The surface that the binder covered on EhuB, the substrate-binding protein of an ectoine/hydroxyectoine ABC transporter, centred on an alanine-rich loop and the helix that follows it. It extended over neighbouring strands and loops and included several charged and aromatic side chains.

Target sequence: MPRPAHPSRRRLFSRAALLTGAALLPPLTTACSRTEPGTGAPDGDAALLDGLREQGFVRVGFAGEAPFGFQDGGTLAGEAPTLHREIFTALGVPELRPALTDFGALIPGLLAGRFDVVSAGMAITPERCAKVIFSEPEFVSPTALMVRKGNPHGLSDLKSCAEQGVAVGVLTAAVEAAYAKAAGVSPSAVKALAKQQDGLDALVAGRIDAFALTGISLRWLAKVNQAAPVEVLEPFVPELEGKPRYSPGGAVFRPGAGALRDAFNRELAGITGDPARYVRLLGRYGFTEREVPPASLRTADLCRA

Starting design, a 71-residue minibinder: MINVDEVDEDDVSEEEFASLSLAYVYAFEELSRSQRRRLKRLLRRYARRNGIDLQIGDSDDDEFPLFARYR

The predicted pose of the binder on its target:
Amino acid sequence: MPRPAHPSRRRLFSRAALLTGAALLPPLTTACSRTEPGTGAPDGDAALLDGLREQGFVRVGFAGEAPFGFQDGGTLAGEAPTLHREIFTALGVPELRPALTDFGALIPGLLAGRFDVVSAGMAITPERCAKVIFSEPEFVSPTALMVRKGNPHGLSDLKSCAEQGVAVGVLTAAVEAAYAKAAGVSPSAVKALAKQQDGLDALVAGRIDAFALTGISLRWLAKVNQAAPVEVLEPFVPELEGKPRYSPGGAVFRPGAGALRDAFNRELAGITGDPARYVRLLGRYGFTEREVPPASLRTADLCRA
Amino acid sequence: MINVDEVDEDDVSEEEFASLSLAYVYAFEELSRSQRRRLKRLLRRYARRNGIDLQIGDSDDDEFPLFARYR
């Protein structure tokens, strides 16, 4: 743990002094407004982070889905809690208080005020952006194939699956079926499976030759099933309708929490802009440099697409 | 291929949901307008009952080639 080199010069205080000499004249100047001049942020919005700092915790909703957000021996673990703990600690809010919430209830729960942030690796989509606001991407999720050890069919991607005529497993109602169709995998070759474990079992049993999912999820599945004779191939970015599909995910905030989200984004940039730091924090959860979002991939653009 | 018209709206099984989801991806363009509407309704009902965040086209005529899901 690095020692603070100086008693916090009140970096915040120094910045306030830098900003002003103006912060010198705090809101003692009459009760005209609860708004502090010169902040530029909406009043209630800016106060939200201060309130979290005073209470010392932020409430986070998560879905229990490893490796994104789950409980490991009673401890909140995964990509989102690890990343969010790092960020909120830097913002002066050292504790995450978890609320386990079915995935479909996360956005409603956030909007109802049951928690302040969704920490679940939630995909950034235009439909969701219409209801809530997202951080910048925390990761991208390229697709991979899990195959039997030794890669007996010499597969690399879904196009190679189509070319070889092999059986491809996907999760039921998952986007990977659309990726398989776009890559030319015939409908008779695609098997929809209810759970990740079913995909692994079907692969081991020879009912499918490849199981398509995000590289993150497949590497995690392999990690927790070390005895299974399988391997995860190098990930690829699938295309749908001629466009690459990065499948980015991020943190979710209520509408009107823009200043909190922006503060979060400033800290996030120091992590996603440093792949070595990113992998040190998240590598145990199957996140590699391949999951670091490109700097050009912006939430504002993803929300418009 | 599952027959969309014969699936019970009030009791879609997990196996039927799997078949309906593949029909949406692979067979949507071959279905009649009424079958597309019924297919989407069946998928939405199952997803709501089971807490699945399903992205699917809003219009009966529009194909939405992706399901968004579980995350």
């Amino acid at each position: 743990m690095p020692r603070p080199a100086h008693p916090s010069r009140r970096r915040l205080f120094s910045r306030a002094a830098l900003l002003t000499g103006a912060a010198l004249l705090p809101p003692l100047t009459t009760a005209c407004s609860r708004t502090e001049p010169g902040t530029g942020a909406p009043d209630g919005d800016a106060a939200l982070l201060d309130g979290l700092r005073e209470q010392g915790f932020v409430r986070v909703g998560f879905a229990g889905e490893a490796p994104f957000g789950f409980q490991d021996g009673g401890t909140l673990a995964g990509e989102a809690p690890t990343l969010h703990r790092e960020i909120f600690t830097a913002l002066g809010v050292p504790e995450l208080r978890p609320a386990l919430t079915d995935f479909g209830a996360l956005i409603p729960g956030l909007l109802a005020g049951r928690f302040d942030v969704v920490s679940a690796g939630m995909a950034i989509t235009p439909e969701r952006c219409a209801k809530v606001i997202f951080s910048e991407p925390e990761f991208v999720s390229p697709t991979a194939l899990m195959v039997r050890k030794g890669n007996p069919h010499g597969l690399s991607d879904l196009k190679s699956c189509a070319e070889q005529g092999v059986a491809v497993g996907v999760l039921t109602a998952a986007v990977e079926a659309a990726y398989a169709k776009a890559a030319g995998v015939s409908p008779s070759a695609v098997k929809a499976l209810a759970k990740q474990q079913d995909g692994l079992d079907a692969l081991v049993a020879g009912r499918i030759d490849a199981f398509a999912l995000t590289g993150i999820s497949l590497r995690w599945l392999a990690k927790v099933n070390q005895a299974a004779p399988v391997e995860v191939l190098e990930p690829f970015v699938p295309e749908l309708e001629g466009k690459p599909r990065y499948s980015p995910g991020g943190a979710v905030f209520r509408p009107g929490a823009g200043a909190l989200r922006d503060a979060f984004n400033r800290e996030l940039a120091g992590i996603t802009g440093d792949p070595a730091r990113y992998v040190r924090l998240l590598g145990r959860y199957g996140f590699t440099e391949r999951e670091v979002p490109p700097a050009s991939l912006r939430t504002a653009d993803l929300c418009r697409a | 291929m599952i027959n969309v018209d014969e699936v019970d709206e009030d009791d879609v099984s997990e196996e039927e949901f799997a078949s309906l989801s593949l029909a949406y991806v692979y067979a949507f363009e071959e279905l009649s307008r009424s079958q597309r509407r019924r297919l989407k309704r069946l998928l939405r009902r199952y997803a709501r009952r089971n807490g699945i965040d399903l992205q699917i086209g809003d219009s009966d005529d529009d194909e939405f080639p992706l399901f968004a899901r579980y995350r």

All structures and effects on binding described here were inferred by computation, and none was observed in an experiment.

In the starting model, the binder's first helix lay along this surface, with Phe17, Ala18 and Ser21 against the target loop at Thr172 and Ala173. Further along that helix, Val25 and Tyr26 met the region around target Lys181. The binder's loop residues Asp53, Tyr70 and Arg71 made additional contacts. In each round, a script chose one or more swaps and applied them to the running best.

Round 1 introduced Q55E, and the ranking was essentially unchanged. Gln55, in a binder loop, had only grazed target Thr125 and Glu127, whereas the glutamate formed a salt bridge with target Arg128. The new charge pair brought no evident benefit, perhaps because binder Asp53 already paired with that arginine in the starting model. The starting design remained the running best.

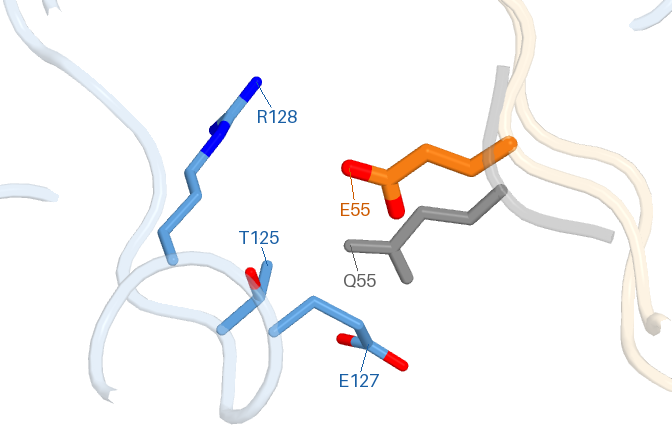
Q55E is shown near target Thr125, Glu127 and Arg128, with the old side chain in gray, the new one in orange and the target's residues in blue. Dashes in these pictures mark polar contacts in a single prediction; some don't hold up in repeat predictions, and the text doesn't count them.

In round 2, F17P left predicted binding about where it had been. Phe17, in the binder's first helix, had rested against target Thr172 and Ala173, while proline made only slight contact with Thr172. Binder Glu14 also lost its contact with target Ala194, but binder Ala18, Leu22 and Tyr46 gained packing against target Ala192, Val190 and Thr172, respectively. These gains may have offset the loss of the ring. The swap was not kept.

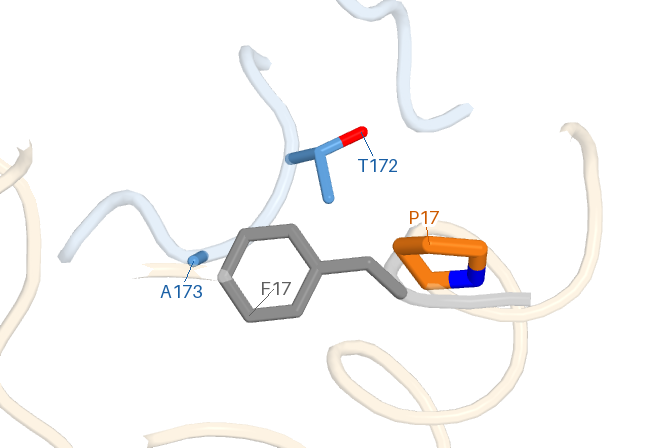
F17P is shown with target Thr172 and Ala173.

Round 3 tested A18F, which ranked lower than the running best. The methyl group of binder Ala18 had sat against target Thr172, and with phenylalanine in its place the model could not position the binder reliably. A plausible reading is that the helix ran too close to the target here to accommodate a ring. Alanine was retained.

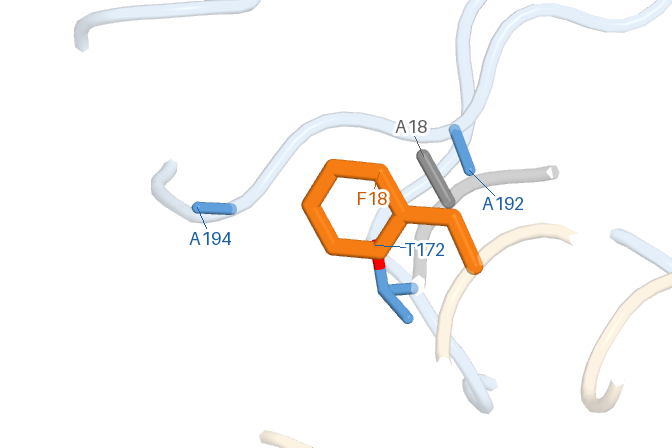
A18F is shown with target Thr172, Ala192 and Ala194.

E14K, in round 4, made no appreciable difference to predicted binding. Glu14 of the binder's first helix had leaned on target Ala194, and lysine only brushed the same residue. Since both a reversed charge and a looser contact were tolerated, this position probably contributed little. The running best stayed as it was.

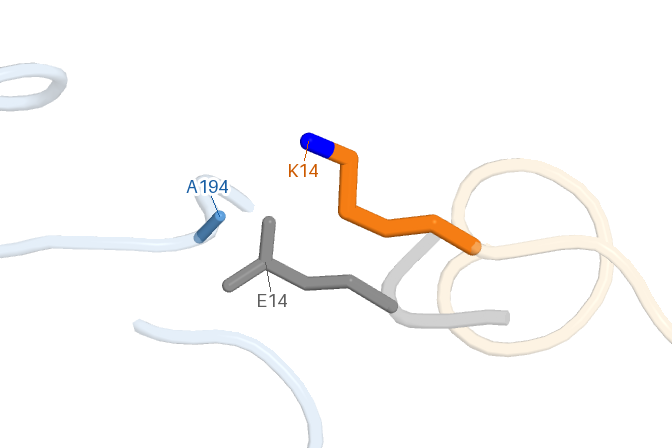
E14K is shown beside target Ala194.

Round 5 introduced F67D, which was predicted to improve binding. Phe67, in a loop near the binder's C-terminus, had made only glancing contact with target Ala173, Ala174 and Val175. Aspartate packed against target Val175 and formed a hydrogen bond to its backbone. A short side chain ending in a carboxylate is well suited to accepting a hydrogen bond from a backbone amide, so the gain probably came from exchanging a poorly engaged ring for a directional polar contact. F67D was carried forward in the new running best.

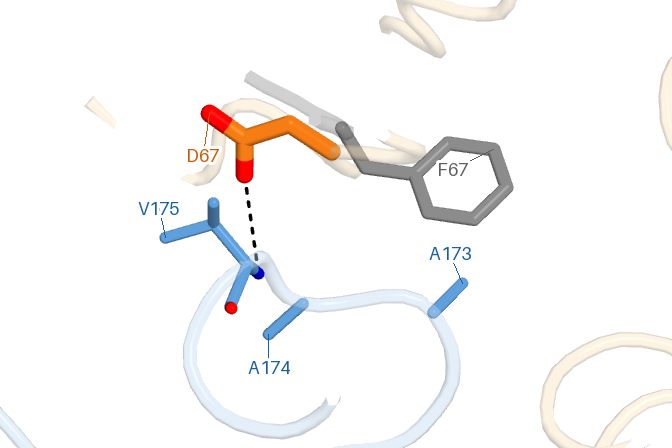
F67D is shown with target Ala173, Ala174 and Val175.

With A68E in round 6, the design was far less likely to bind, by the model. Binder Ala68, next along the same loop, had nestled against target Ala173, and the two residues had shared a hydrogen bond between their backbones. Glutamate kept no consistent contact with the target, the binder shifted, and binder Arg71 lost its hydrogen bond to the backbone of target Ala120. Backbone pairing requires two chains to approach closely, which a longer, charged side chain may have prevented. The swap was discarded.

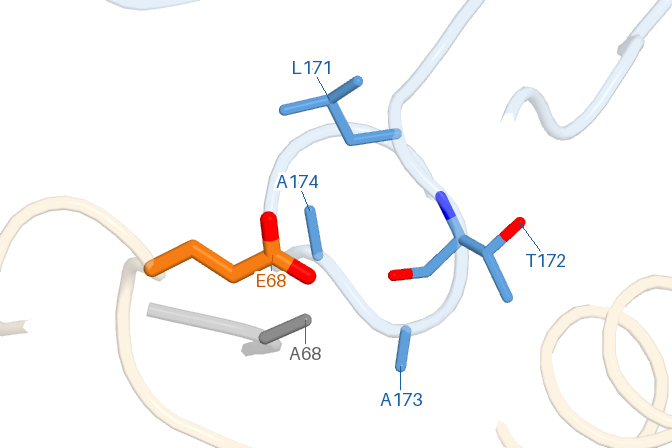
A68E is shown with target Leu171, Thr172, Ala173 and Ala174, with the old binder superimposed on the new pose.

Round 7 combined two swaps, Y26I+Y70Q, and predicted binding was much weaker. Tyr26, in the binder's first helix, had hydrogen-bonded to the backbone of target Lys181 and Val185 while packing against target Lys181, Ser186, Pro187 and Val190. Tyr70, in the binder's C-terminal loop, had contacted target Leu171 and hydrogen-bonded to the backbone of target Thr172. The variant had no dependable placement on the target. Isoleucine offers neither a ring nor a hydroxyl, but this round alone could not apportion the loss between the two swaps. Neither was kept.

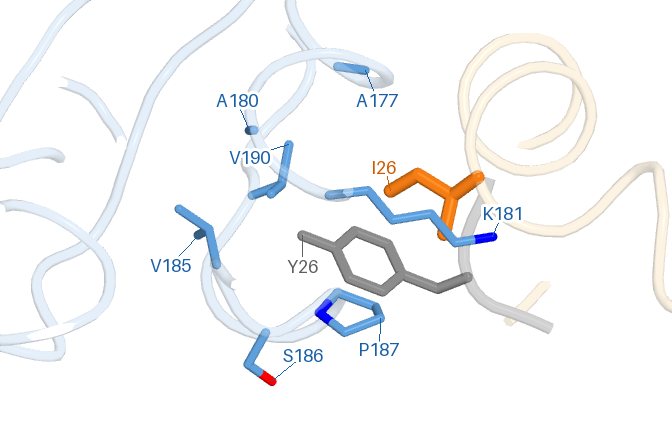
Y26I is shown with the target residues around it, including Lys181, Val185, Ser186, Pro187 and Val190.

Round 8 tested Y26H alone, and the variant ranked far lower. The model again failed to settle on a bound arrangement, showing that a change at binder position 26 was enough for a large loss. Histidine is aromatic and can form hydrogen bonds, but it is shorter and more polar than tyrosine. It probably could not both cover target Pro187 and Val190 and reach the backbone of target Lys181 and Val185. Tyrosine stayed in place.

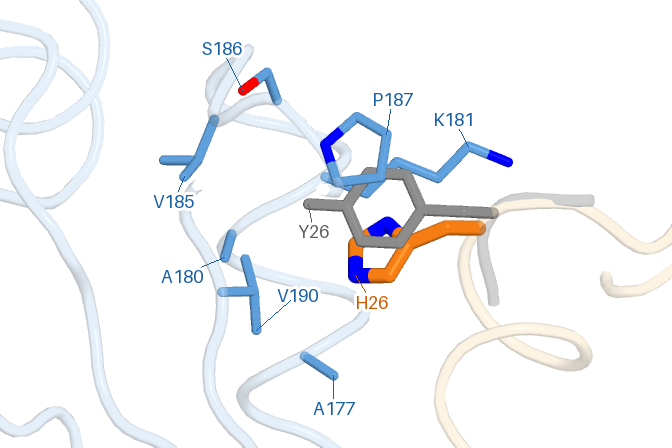
Y26H is shown with the variant superimposed on the earlier design's pose, near target Lys181, Val185, Pro187 and Val190.

L54K, in round 9, was predicted to impair binding severely. Leu54, in a binder loop, had only skimmed target Ala173, and lysine made similarly faint contact with target Gly104 in a shifted pose. The larger changes lay elsewhere: binder Pro65 and Asp67 lost their packing against target Leu240 and Val175, respectively, and binder Ala68 lost its backbone pairing with target Ala173. The leucine may therefore have helped hold the binder's C-terminal loop in shape, a hydrophobic role that a charged side chain would fill poorly. Leucine was retained.

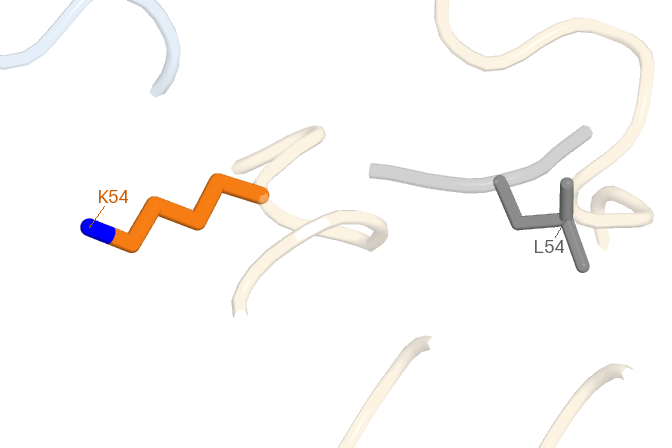
L54K is shown with the old binder superimposed on the new pose and no target residue near enough to be drawn.

Round 10 introduced Y26V, and the result was expected to be a much weaker binder. No reliable complex emerged to compare with the contacts that the tyrosine had made around target Lys181. Valine is hydrophobic, but it is short and its side chain cannot form hydrogen bonds. Together with the histidine and isoleucine variants, it suggested that this site depended on tyrosine's combination of reach, a broad ring and a terminal hydroxyl. The swap was dropped.

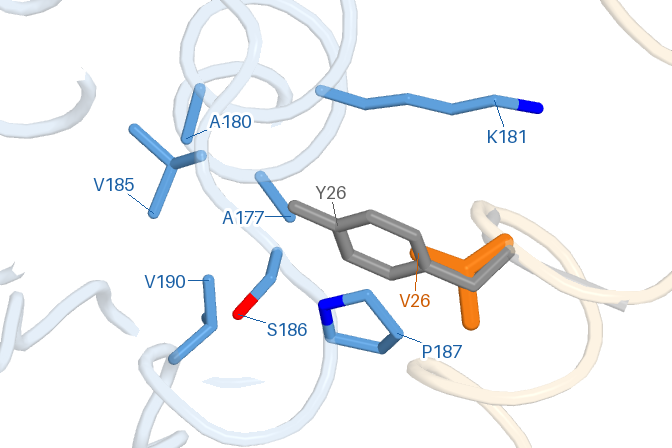
Y26V is shown with the variant overlaid on the earlier design's pose, near target Lys181, Val185, Ser186, Pro187 and Val190.

In round 11, A18Y ranked far below the running best. Binder Ala18 was by then only lightly in contact with target Thr172 and Ala192, yet tyrosine left the binder's placement uncertain, as phenylalanine had. Both results were consistent with a shortage of space, and suggested that a light contact need not mean there is room for a larger residue. Alanine was again retained.

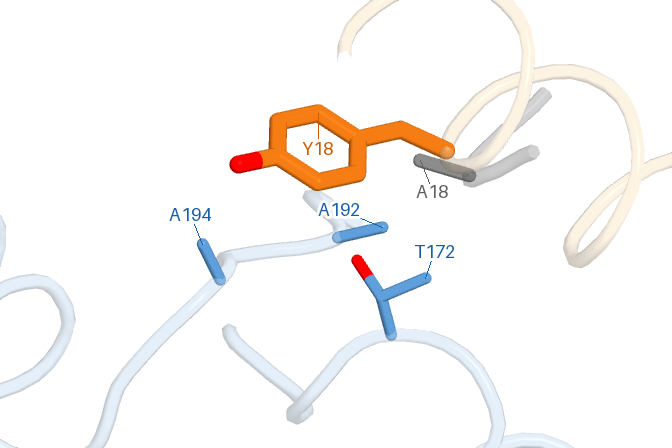
A18Y is shown with target Thr172, Ala192 and Ala194.

Predicted binding was weaker with V25I in round 12. Val25, in the binder's first helix, had packed against target Ala177 and Lys181, with a hydrogen bond from its backbone to that lysine. Isoleucine preserved all of this and added contact with target Ala178, so the contacts did not explain the decline. The swap was not carried forward.

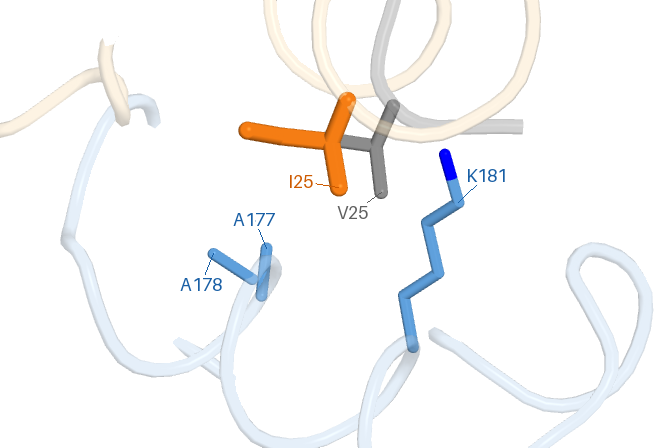
V25I is shown with target Ala177, Ala178 and Lys181.

Round 13 tested F17L, which ranked about level with the running best. Leucine kept the phenylalanine's contact with target Thr172 but not that with target Ala173. Binder Ala18 and Leu22 gained packing against target Ala192 and Val190, respectively, while binder Arg71 lost its salt bridge with target Glu65 and its hydrogen bond to the backbone of target Ala120. As with proline, gains and losses appeared to balance, suggesting that the ring was dispensable. The running best kept Phe17.

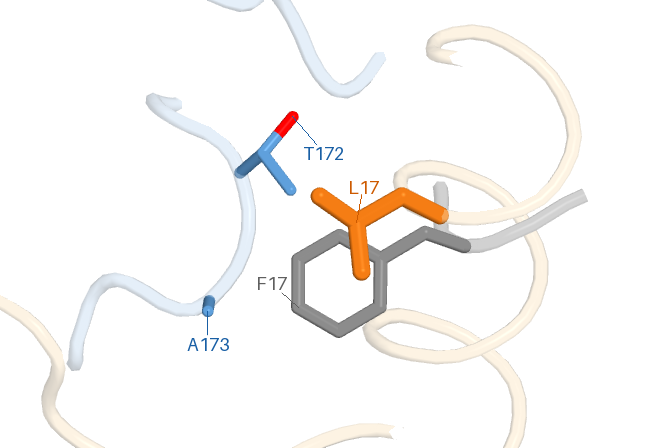
F17L is shown with target Thr172 and Ala173.

E63S, in round 14, made the design more likely to bind, by the model. Glu63, in a binder loop, had formed a salt bridge with target Lys181, whereas serine had no persistent contact with the target. The contacts thus offered no explanation for the gain. In general, a salt bridge can be worth little once the costs of shedding water and restraining flexible side chains are paid. E63S joined F67D in the running best.

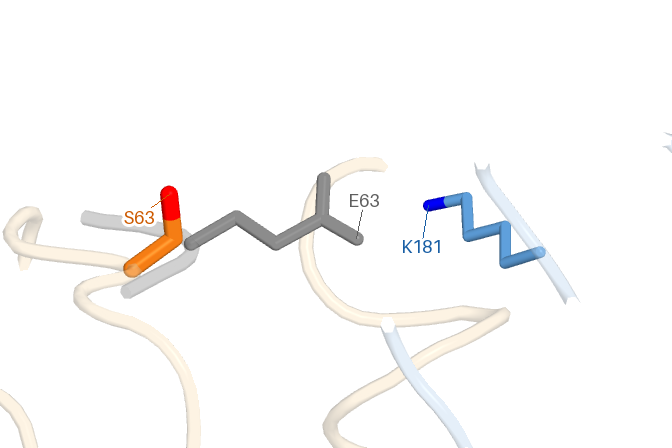
E63S is shown beside target Lys181.

Round 15 introduced D67E, which was predicted to impair binding. Glutamate still packed against target Val175 but lacked the hydrogen bond that aspartate had made to its backbone. It formed a salt bridge with target Arg245 instead, and binder Arg69 gained contact with target Thr125. Because the two acids carry the same charge, side-chain length was the likely distinction. Of the three residues modelled at binder position 67, only aspartate made the hydrogen bond to the target backbone, and it was retained.

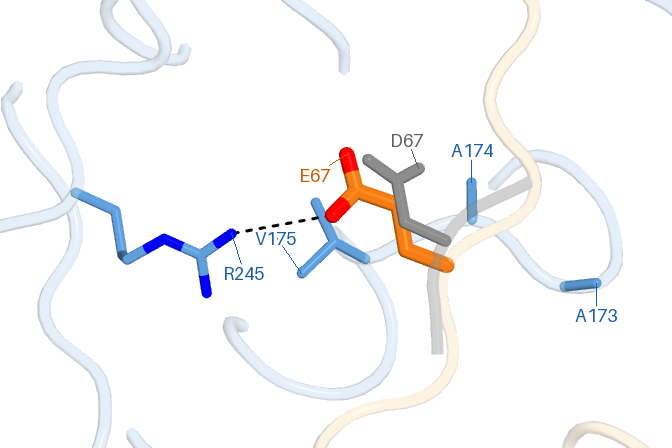
D67E is shown with target Ala173, Ala174, Val175 and Arg245.

Round 16 applied S19D+R69H, giving a design expected to be a stronger binder. Position 19, in the binder's first helix, had no stable target contact as either serine or aspartate. In the binder's C-terminal loop, Arg69 had also lacked one, but histidine packed against target Leu171 and Ala174 and hydrogen-bonded to the backbone of target Thr172. A compact polar ring plausibly suited this stretch, where small side chains leave the backbone accessible. The swaps were not tested separately, however, so neither could be credited alone. Both were carried forward.

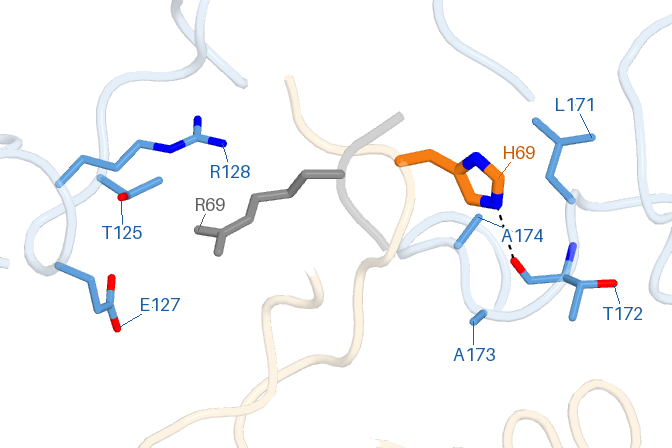
R69H is shown with target Leu171, Thr172, Ala173 and Ala174, along with target Thr125, Glu127 and Arg128.

The best design overall carried S19D+E63S+F67D+R69H. It ranked far higher than the starting design, and its interface was predicted with confidence.

Final sequence: MINVDEVDEDDVSEEEFADLSLAYVYAFEELSRSQRRRLKRLLRRYARRNGIDLQIGDSDDDSFPLDAHYR

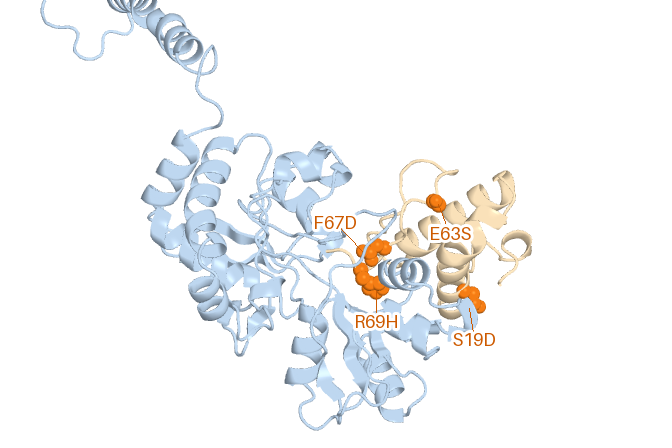
The whole final complex is shown with the target in pale blue, the binder in pale orange and the side chains that differ from the start as orange spheres.

In the final model, the binder's first helix and C-terminal loop both engaged the target's alanine-rich loop. Binder Leu66 and Ala68 paired backbone to backbone with target Val175 and Ala173, respectively. Binder His69 held the contacts with target Leu171 and Thr172 that had earlier belonged to binder Tyr70, which now lay against target Ala123, Thr125 and Arg128. Binder Arg71 formed a salt bridge with target Glu65, packed against target Phe68 and Phe103, and hydrogen-bonded to the backbone of target Ala120, Gly121 and Ala123.

For this target, the predictions favored a binder that fitted closely and hydrogen-bonded to exposed backbone. On the binder's helix, that meant tyrosine at position 26, valine over isoleucine at 25 and a small residue such as alanine at 18, while positions 14 and 17 tolerated the swaps tried. In its loops, they favored leucine over lysine at 54, serine over glutamate at 63, the short aspartate at 67 and alanine at 68, with histidine at 69 favored in combination with aspartate at helix position 19. Binder Ser21, Leu22, Asp53, Pro65, Leu66, Tyr70 and Arg71 also carried the modelled interface, although none was varied on its own. The predictions argued against aromatic bulk at binder position 18, shorter replacements for the tyrosine at 26 and long charged side chains at 54 or 68, and they gave no support to adding salt bridges for their own sake, least of all at the cost of a hydrogen bond to the target's backbone.